Q: The target is a helix-hairpin-helix domain-containing protein from Geomesophilobacter sediminis.

Target sequence: MAQATADLQQLKGIGKVLAQRLKGAGLASYHGIVEAGEEGLKKIPGLNPSTIPSILDQARELSDRTKLGKEERVAALKGKVTEVRDGLYRLAESVRERFPEKVDGKAGQKMSADLNKVMAALTRMAEGEHGRLKRAERALEKAQRRVTKLEAAGLKKVRKGLKKSRKSLRKVLG

Starting minibinder: DEEKRRIIREIIRLLKEYKENAEGSKDERDRIAEEIREKLKKVFGNSDGFGPFFKFYLENPDEFSEYLERRLEQ

Predicted complex (target, then binder):
């Protein structure tokens, strides 16, 4: 409640009392205030009607700013996906270089399949198929660190690490 | 070096052609894939290790092309 109260007080003309009244009327967000419009705000006790156009303009601007913040976070998520993808290609190059004979055999076939499954999960994340943005961000950071460590790891650890990355990323798809 | 960079640009072009020929004949797709394989050997060395990993690259042509482009920027 305290943070939501502080958010509404950013609107010039809305003090502590009016912010509480807005929330009591179910208008707890800038978007909600915009949707209520002039008629909805006229119903708020103590709110000067002459200030309503300004309050709506301010709420509209702040609502747009929140949308831009989300778009920036989505773009950052896509950037993190790209970093993990590049890590997968570096890992593949490292494994091929360090274990060329094993890559040509059964282990390589299984690693190629797991690499493709991780790639598919990354693509789904970049397309917005994740539950919560914050969880997706953390999962991608963890995957990046894991993939980077695998570049120097033995083949058994690489095999296990790819399976872990596949499973971990699938848990946040959703 | 400049020769490897030139070959990487050619690989990127071939990956686009490979993707655009998804409905093409098997012989044509196989020819494009083999050309990609030969050029990858020239840039990244050690051709013996490309077996199943070559499949990983070709199944993700857009993503691999983007990686190669970023590599050219280095």
């Amino acid at each position: 409640m305290a943070q939501a109260t502080a958010d509404l007080q950013q609107l010039k003309g809305i003090g502590k009392v009016l912010a509480q009244r807005l929330k009591g009327a179910g208008l707890a967000s800038y978007h909600g205030i915009v949707e209520a419009g002039e008629e909805g705000l006229k119903k708020i006790p103590g709110l000067n009607p002459s200030t309503i156009p300004s309050i709506l303009d301010q709420a509209r601007e702040l609502s747009d700013r929140t949308k831009l913040g989300k778009e920036e976070r989505v773009a950052a998520l896509k950037g993190k996906v790209t970093e993990v993808r590049d890590g997968l290609y570096r890992l593949a190059e490292s494994v091929r270089e360090r274990f060329p004979e094993k890559v040509d055999g059964k282990a390589g076939q299984k690693m190629s399949a797991d690499l493709n499954k991780v790639m598919a999960a990354l693509t789904r994340m970049a397309e917005g198929e994740h539950g919560r943005l914050k969880r997706a961000e953390r999962a991608l950071e963890k995957a990046q660190r894991r993939v980077t460590k695998l570049e120097a790891a033995g083949l058994k650890k690489v095999r296990k690490g790819l399976k872990k990355s596949r499973k971990s990323l699938r848990k946040v798809l959703g | 070096d400049e020769e490897k960079r030139r070959i990487i640009r050619e690989i990127i072009r071939l990956l686009k052609e490979y993707k655009e020929n998804a409905e093409g004949s098997k012989d044509e797709r196989d020819r494009i894939a083999e050309e990609i394989r030969e050029k990858l050997k020239k840039v990244f060395g050690n051709s013996d290790g490309f077996g199943p990993f070559f499949k990983f690259y070709l199944e993700n042509p857009d993503e691999f092309s983007e990686y190669l482009e970023r590599r050219l920027e280095q």

A: Every structure and outcome here is computed, with no laboratory measurement behind it.

Q: The first step makes L15->N, D48->A and F50->S in the binder. L15 in helix 1 has no steady contact; in a loop, D48 grazes target D104 and F50 rests on target R96. What happens?

A: Predicted binding is stronger, and this becomes the running best. N15 stays off the interface, A48 brushes R96 and S50 packs on V103. Binder F53 and Y57 now reach R96, so removing the F50 ring may make room for them, though no replacement is tested alone.

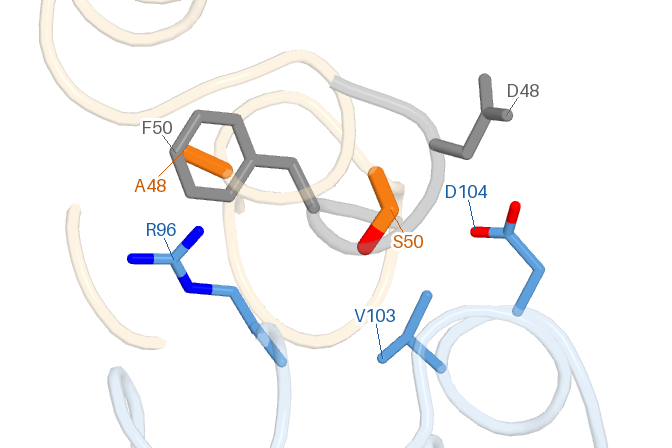
F50->S and D48->A beside target R96, V103 and D104, with old side chains gray, new ones orange and target residues blue. Here and below, any dashes link polar atoms that lie close in one sampled model; the description keeps to bonds found in a majority of the models.

Q: Next come A48->D, N60->H and F64->V. Loop residue N60 hydrogen-bonds to target N116 and touches M119, while F64 in helix 4 meets target Y89 through packing and a backbone hydrogen bond.

A: The design ranks far lower, and the binder shifts position. H60 has no steady partner, V64 hardly reaches Y89 and D48 only skims Q109. Valine is probably too short to replace the ring, although the other replacements may contribute.

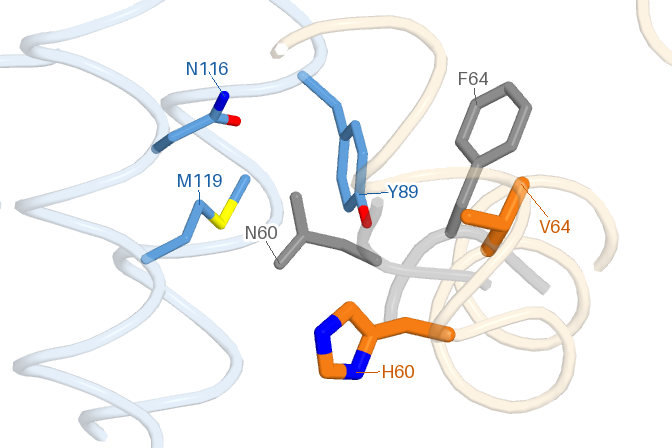
N60->H and F64->V with target Y89, N116 and M119.

Q: What about E59->S and E63->Y? E59 in helix 3 hydrogen-bonds to target N116; E63 in helix 4 forms a salt bridge with target R85 and packs on it and M119.

A: The modelled interface improves, so both are carried into the running best. S59 keeps the bond to N116, though binder N60 loses its own. Y63 hydrogen-bonds to R85, retains the packing and adds T123. A ring that covers more surface while still offering a polar tip plausibly helps, but the credit belongs to the pair.

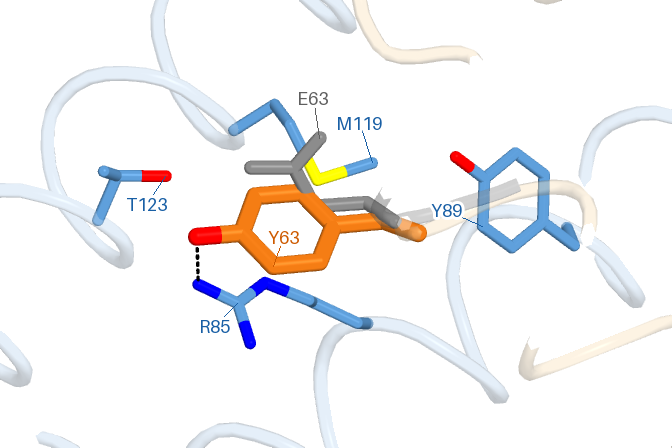
E63->Y among target R85, Y89, M119 and T123.

Q: Now F53->Y and Y63->M, replacing the new tyrosine. F53 in helix 3 lies against target A92, V95, R96 and V103.

A: Predicted affinity is about the same, and the running best stands. Y53 exchanges V95 for M111, while M63 packs on R85 and T123 without the hydrogen bond. Both sites seem to accept another bulky side chain, unless opposing effects cancel.

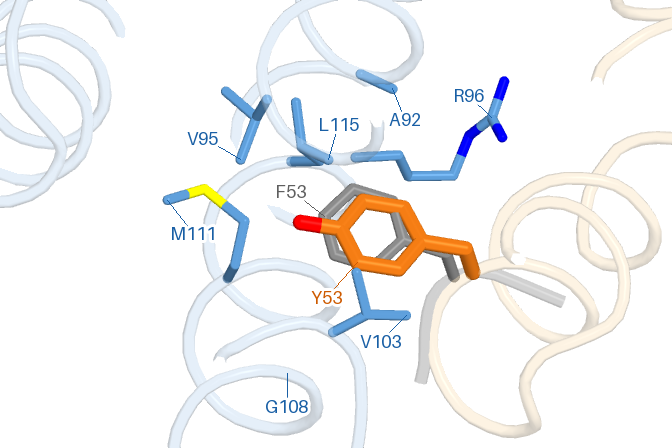
F53->Y surrounded by target A92, V95, R96, V103, G108, M111 and L115.

Q: How do F44->L, R70->M and R71->G fare? The backbone of F44 in helix 2 bonds to target R96, and the helix 4 arginines form salt bridges, R70 with target D86 and R71 with E93.

A: This version is predicted to bind worse and is set aside. L44 preserves the backbone bond, but M70 merely packs on D86 and G71 loses touch. Losing positive charge opposite these acidic residues is the likely cost, and glycine may also loosen the helix.

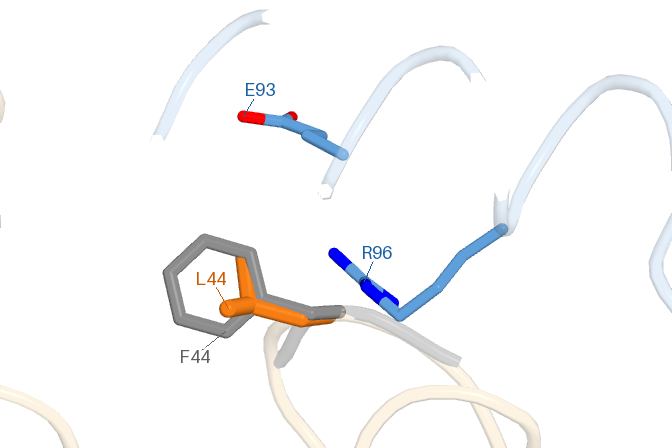
F44->L near target E93 and R96.

Q: Then E35->K and R71->K. E35 in helix 2 has no steady target partner, and R71 pairs with target E93.

A: The ranking hardly moves, leaving the running best in place. K35 makes no steady contact either, and K71 maintains the salt bridge. Position 71 appears content with either long, positive side chain.

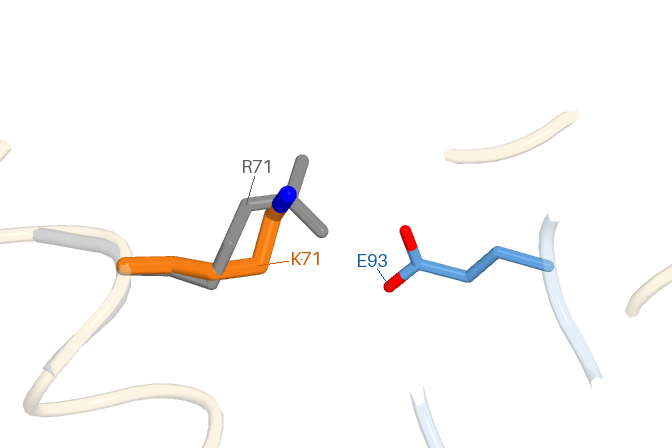
R71->K opposite target E93.

Q: And R5->K in helix 1 with G24->A in a loop? Neither original residue steadily touches the target.

A: Predicted binding is essentially unchanged, and neither is kept. The new residues also stay off the interface, which probably explains the indifference, although binder F53 slips off target V95.

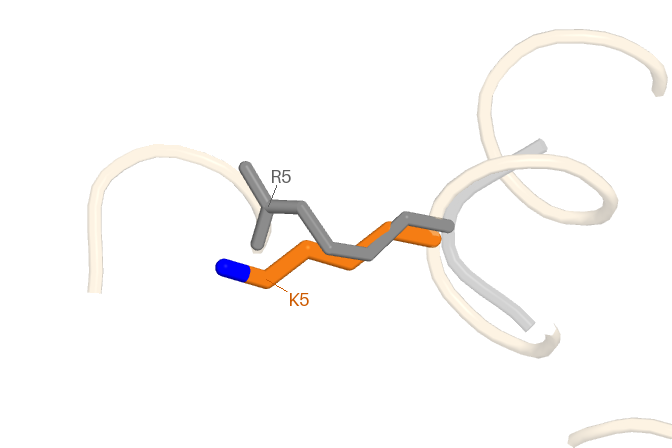
R5->K, with no target residue near enough to draw.

Q: The next step pairs F44->V with F56->T. F44 has its backbone bond to target R96, and F56 in helix 3 packs against target Y89, L115, N116 and M119.

A: It ranks much lower, and no reliable binding arrangement emerges, so there are no new contacts to read. Small, polar threonine would presumably leave that largely hydrophobic patch unfilled. Valine, which favors helices less, could also disturb helix 2.

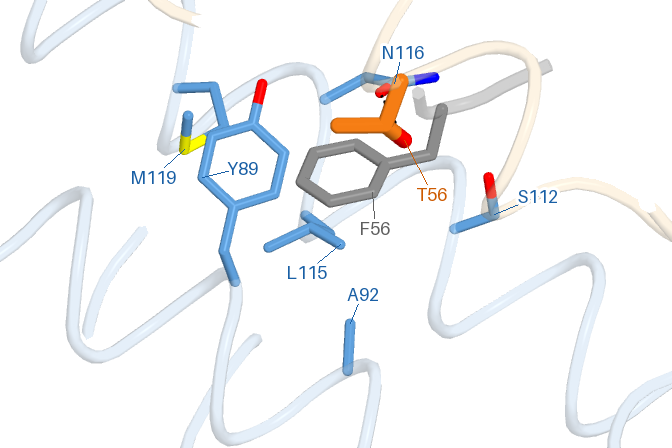
F56->T with target Y89, A92, S112, L115, N116 and M119.

Q: What follows from A48->W and Y67->R? A48 just brushes target R96. Y67 in helix 4 spreads over target D86, Y89, R90 and E93, hydrogen-bonding to E93.

A: Predicted affinity falls sharply. R67 bridges to D86 and touches Y89 but gives up R90 and E93. W48 lands on Y89, while binder F44, S47 and S50 lose contacts. Both a displaced loop and the missing tyrosine ring could be responsible.

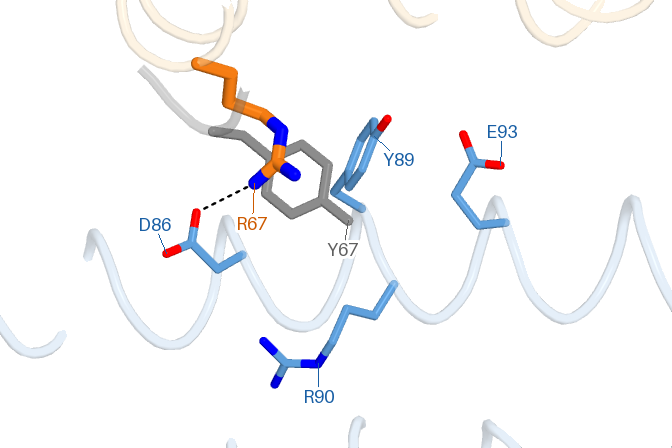
Y67->R facing target D86, Y89, R90 and E93.

Q: Consider P52->S and F56->L, replacing the ring just discussed at 56. P52 in helix 3 sits on target D104, G108 and Q109, with a backbone bond to S112.

A: The modelled interface deteriorates badly. S52 bonds to the backbone of V103 and keeps Q109 and S112, but leaves D104 and G108; L56 no longer reaches M119. Proline's rigidity and phenylalanine's size may each matter for seating this helix.

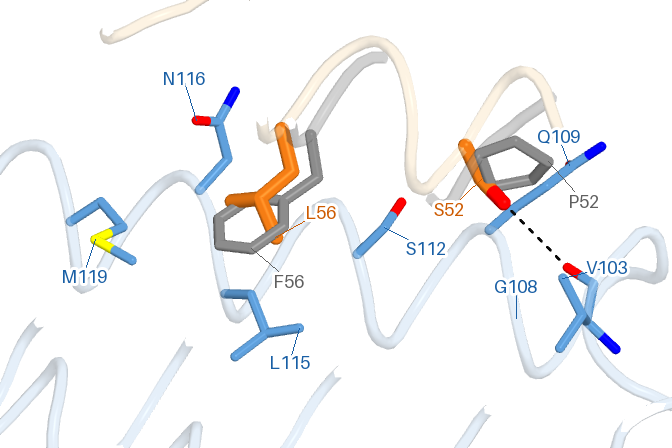
F56->L and P52->S with target V103, G108, Q109, S112, L115, N116 and M119.

Q: Next are A48->L, S59->T and Y67->F. The old residues contact target R96 lightly, N116 by a hydrogen bond, and the surface around Y89 and E93, respectively.

A: Predicted binding is much weaker. L48 finds no steady partner, T59 touches N116 without bonding, and F67 retains only Y89. Phenylalanine lacks the hydroxyl that bonds to E93, a plausible cost that cannot be separated from the other replacements.

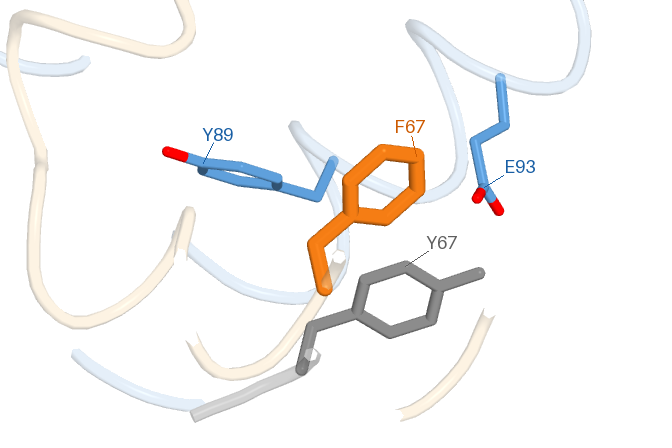
Y67->F near target Y89 and E93, with the old binder laid onto the new pose.

Q: What of S50->T, P52->L and N60->Q? S50 rests on target V103, P52 on the stretch from D104 to S112, and N60 on M119.

A: That combination ranks far lower. Q60 still meets M119, but T50 only grazes D104, and L52 sits further along the target helix, on Q109, S112 and A113, with a backbone bond to N116. Binder G51 loses its backbone bond to D104, suggesting that this corner needs compact residues.

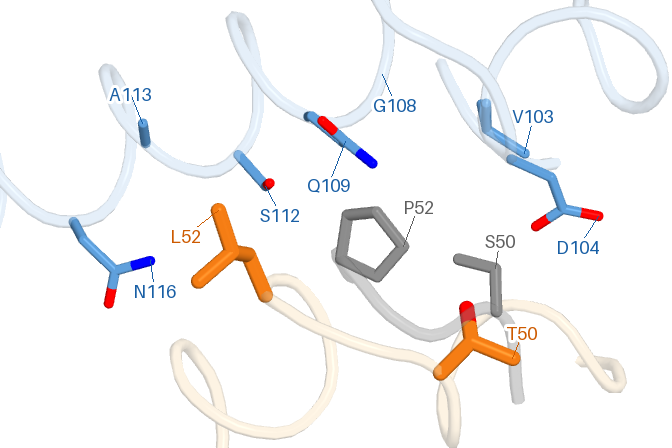
P52->L and S50->T with target V103, D104, G108, Q109, S112, A113 and N116.

Q: Now S50->D, Y57->W and Y67->F. S50 touches target V103 and Y67 bonds to E93, while Y57 in helix 3 packs on target Y89 and hydrogen-bonds to R96.

A: The design is predicted to bind much worse, and the model cannot place it with confidence. Any explanation is tentative: both tyrosine hydroxyls disappear, and a negative charge arrives near hydrophobic V103 and acidic D104.

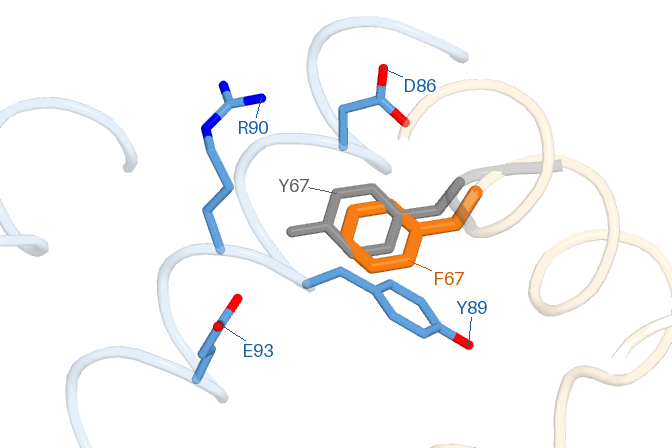
Y67->F with target D86, Y89, R90 and E93.

Q: How about S47->L, F53->L and F64->W? Loop residue S47 touches and hydrogen-bonds to target R96, F53 occupies the patch around A92 and V95, and F64 lies on Y89.

A: Predicted affinity drops steeply. L47 moves to target P100, and L53 touches R96, V103 and M111 but misses A92 and V95. W64 preserves the Y89 contacts. The lost serine bond and poorer filling at 53 are the more visible suspects.

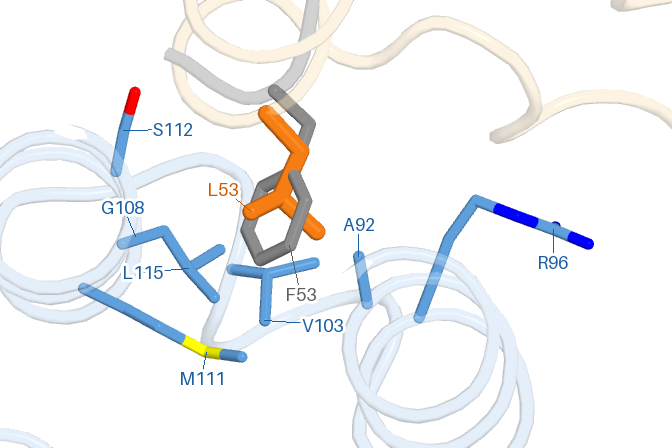
F53->L amid target A92, R96, V103, G108, M111, S112 and L115.

Q: Another step brings A48->I, F64->N and R71->H. Beforehand, these positions brush target R96, pack on Y89 and bridge to E93, respectively.

A: The modelled interface deteriorates greatly. I48 and H71 have no steady contacts, and N64 hydrogen-bonds to Y89 without packing on it. Histidine is shorter than arginine and mostly uncharged, which would explain the broken bridge. The loop also loses contacts, so the damage may be shared.

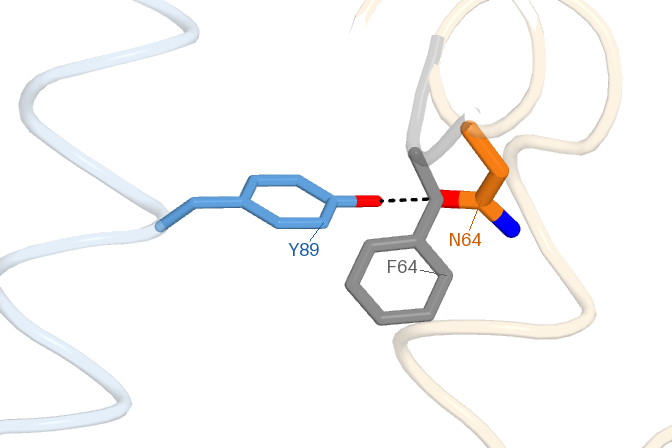
F64->N beside target Y89.

Q: What happens with A48->Y and R70->K? A48 has its slight contact with target R96, and R70 its salt bridge to D86.

A: The result ranks far lower. K70 keeps the bridge, and Y48 packs on E93 and R96 with a backbone bond to R96. However, binder F44, S47 and Y57 lose their original bonds to R96, with S47 bonding through its backbone instead. The bulky tyrosine probably disrupts that network, though lysine is not cleared.

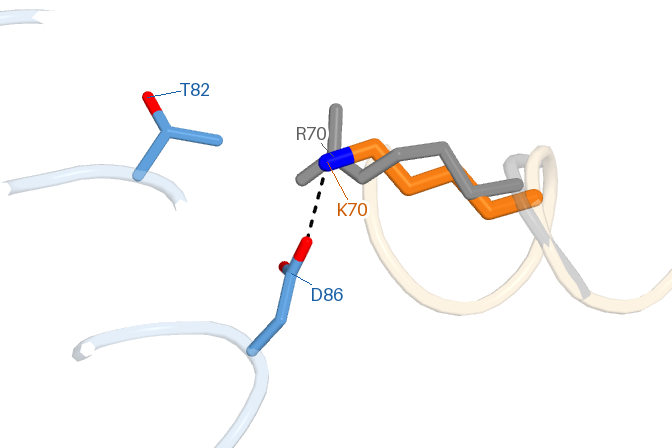
R70->K near target T82 and D86.

Q: And F64->E with R71->S, where the old residues lie on target Y89 and pair with E93?

A: Predicted binding weakens greatly. E64 keeps both packing and backbone bond with Y89, S71 loses the bridge, and binder Y63 leaves T123. These contacts do not fully explain so large a drop, since the earlier step with G71 costs less. A charge replacing the hydrophobic ring may add a penalty.

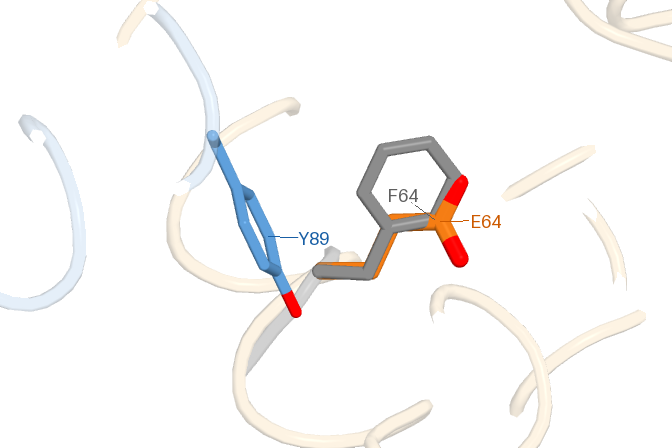
F64->E against target Y89.

Q: Which design is best overall?

A: The one from the third step, carrying L15->N, D48->A, F50->S, E59->S and E63->Y. It ranks higher than the start, with a confidently predicted interface.

Its sequence: DEEKRRIIREIIRLNKEYKENAEGSKDERDRIAEEIREKLKKVFGNSAGSGPFFKFYLSNPDYFSEYLERRLEQ

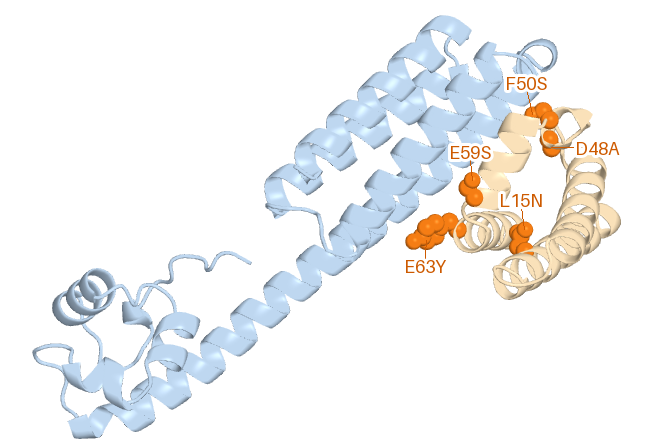
The whole final complex, target pale blue and binder pale orange, with side chains that differ from the start as orange spheres.

Q: What does this target want from a binder?

A: The predictions favor an aromatic core on helices 3 and 4: phenylalanine or tyrosine at 53 against target A92, V95 and V103, F56 against L115 and M119, and F64 on Y89. Tyrosines at 57 and 67 add hydrogen bonds to target R96 and E93, while tyrosine at 63, or possibly methionine, covers R85 and T123. Positive residues at 70 and 71 complement target D86 and E93, with lysine tolerated at 71.

Around target R96, V103 and D104, the models prefer a compact stretch of S47, A48, S50, G51 and P52. They argue against adding bulk there, shrinking the core rings, removing the hydroxyl at 67 or breaking the salt bridges at 70 and 71. Because the replacements come in groups, each preference at a single position remains an inference.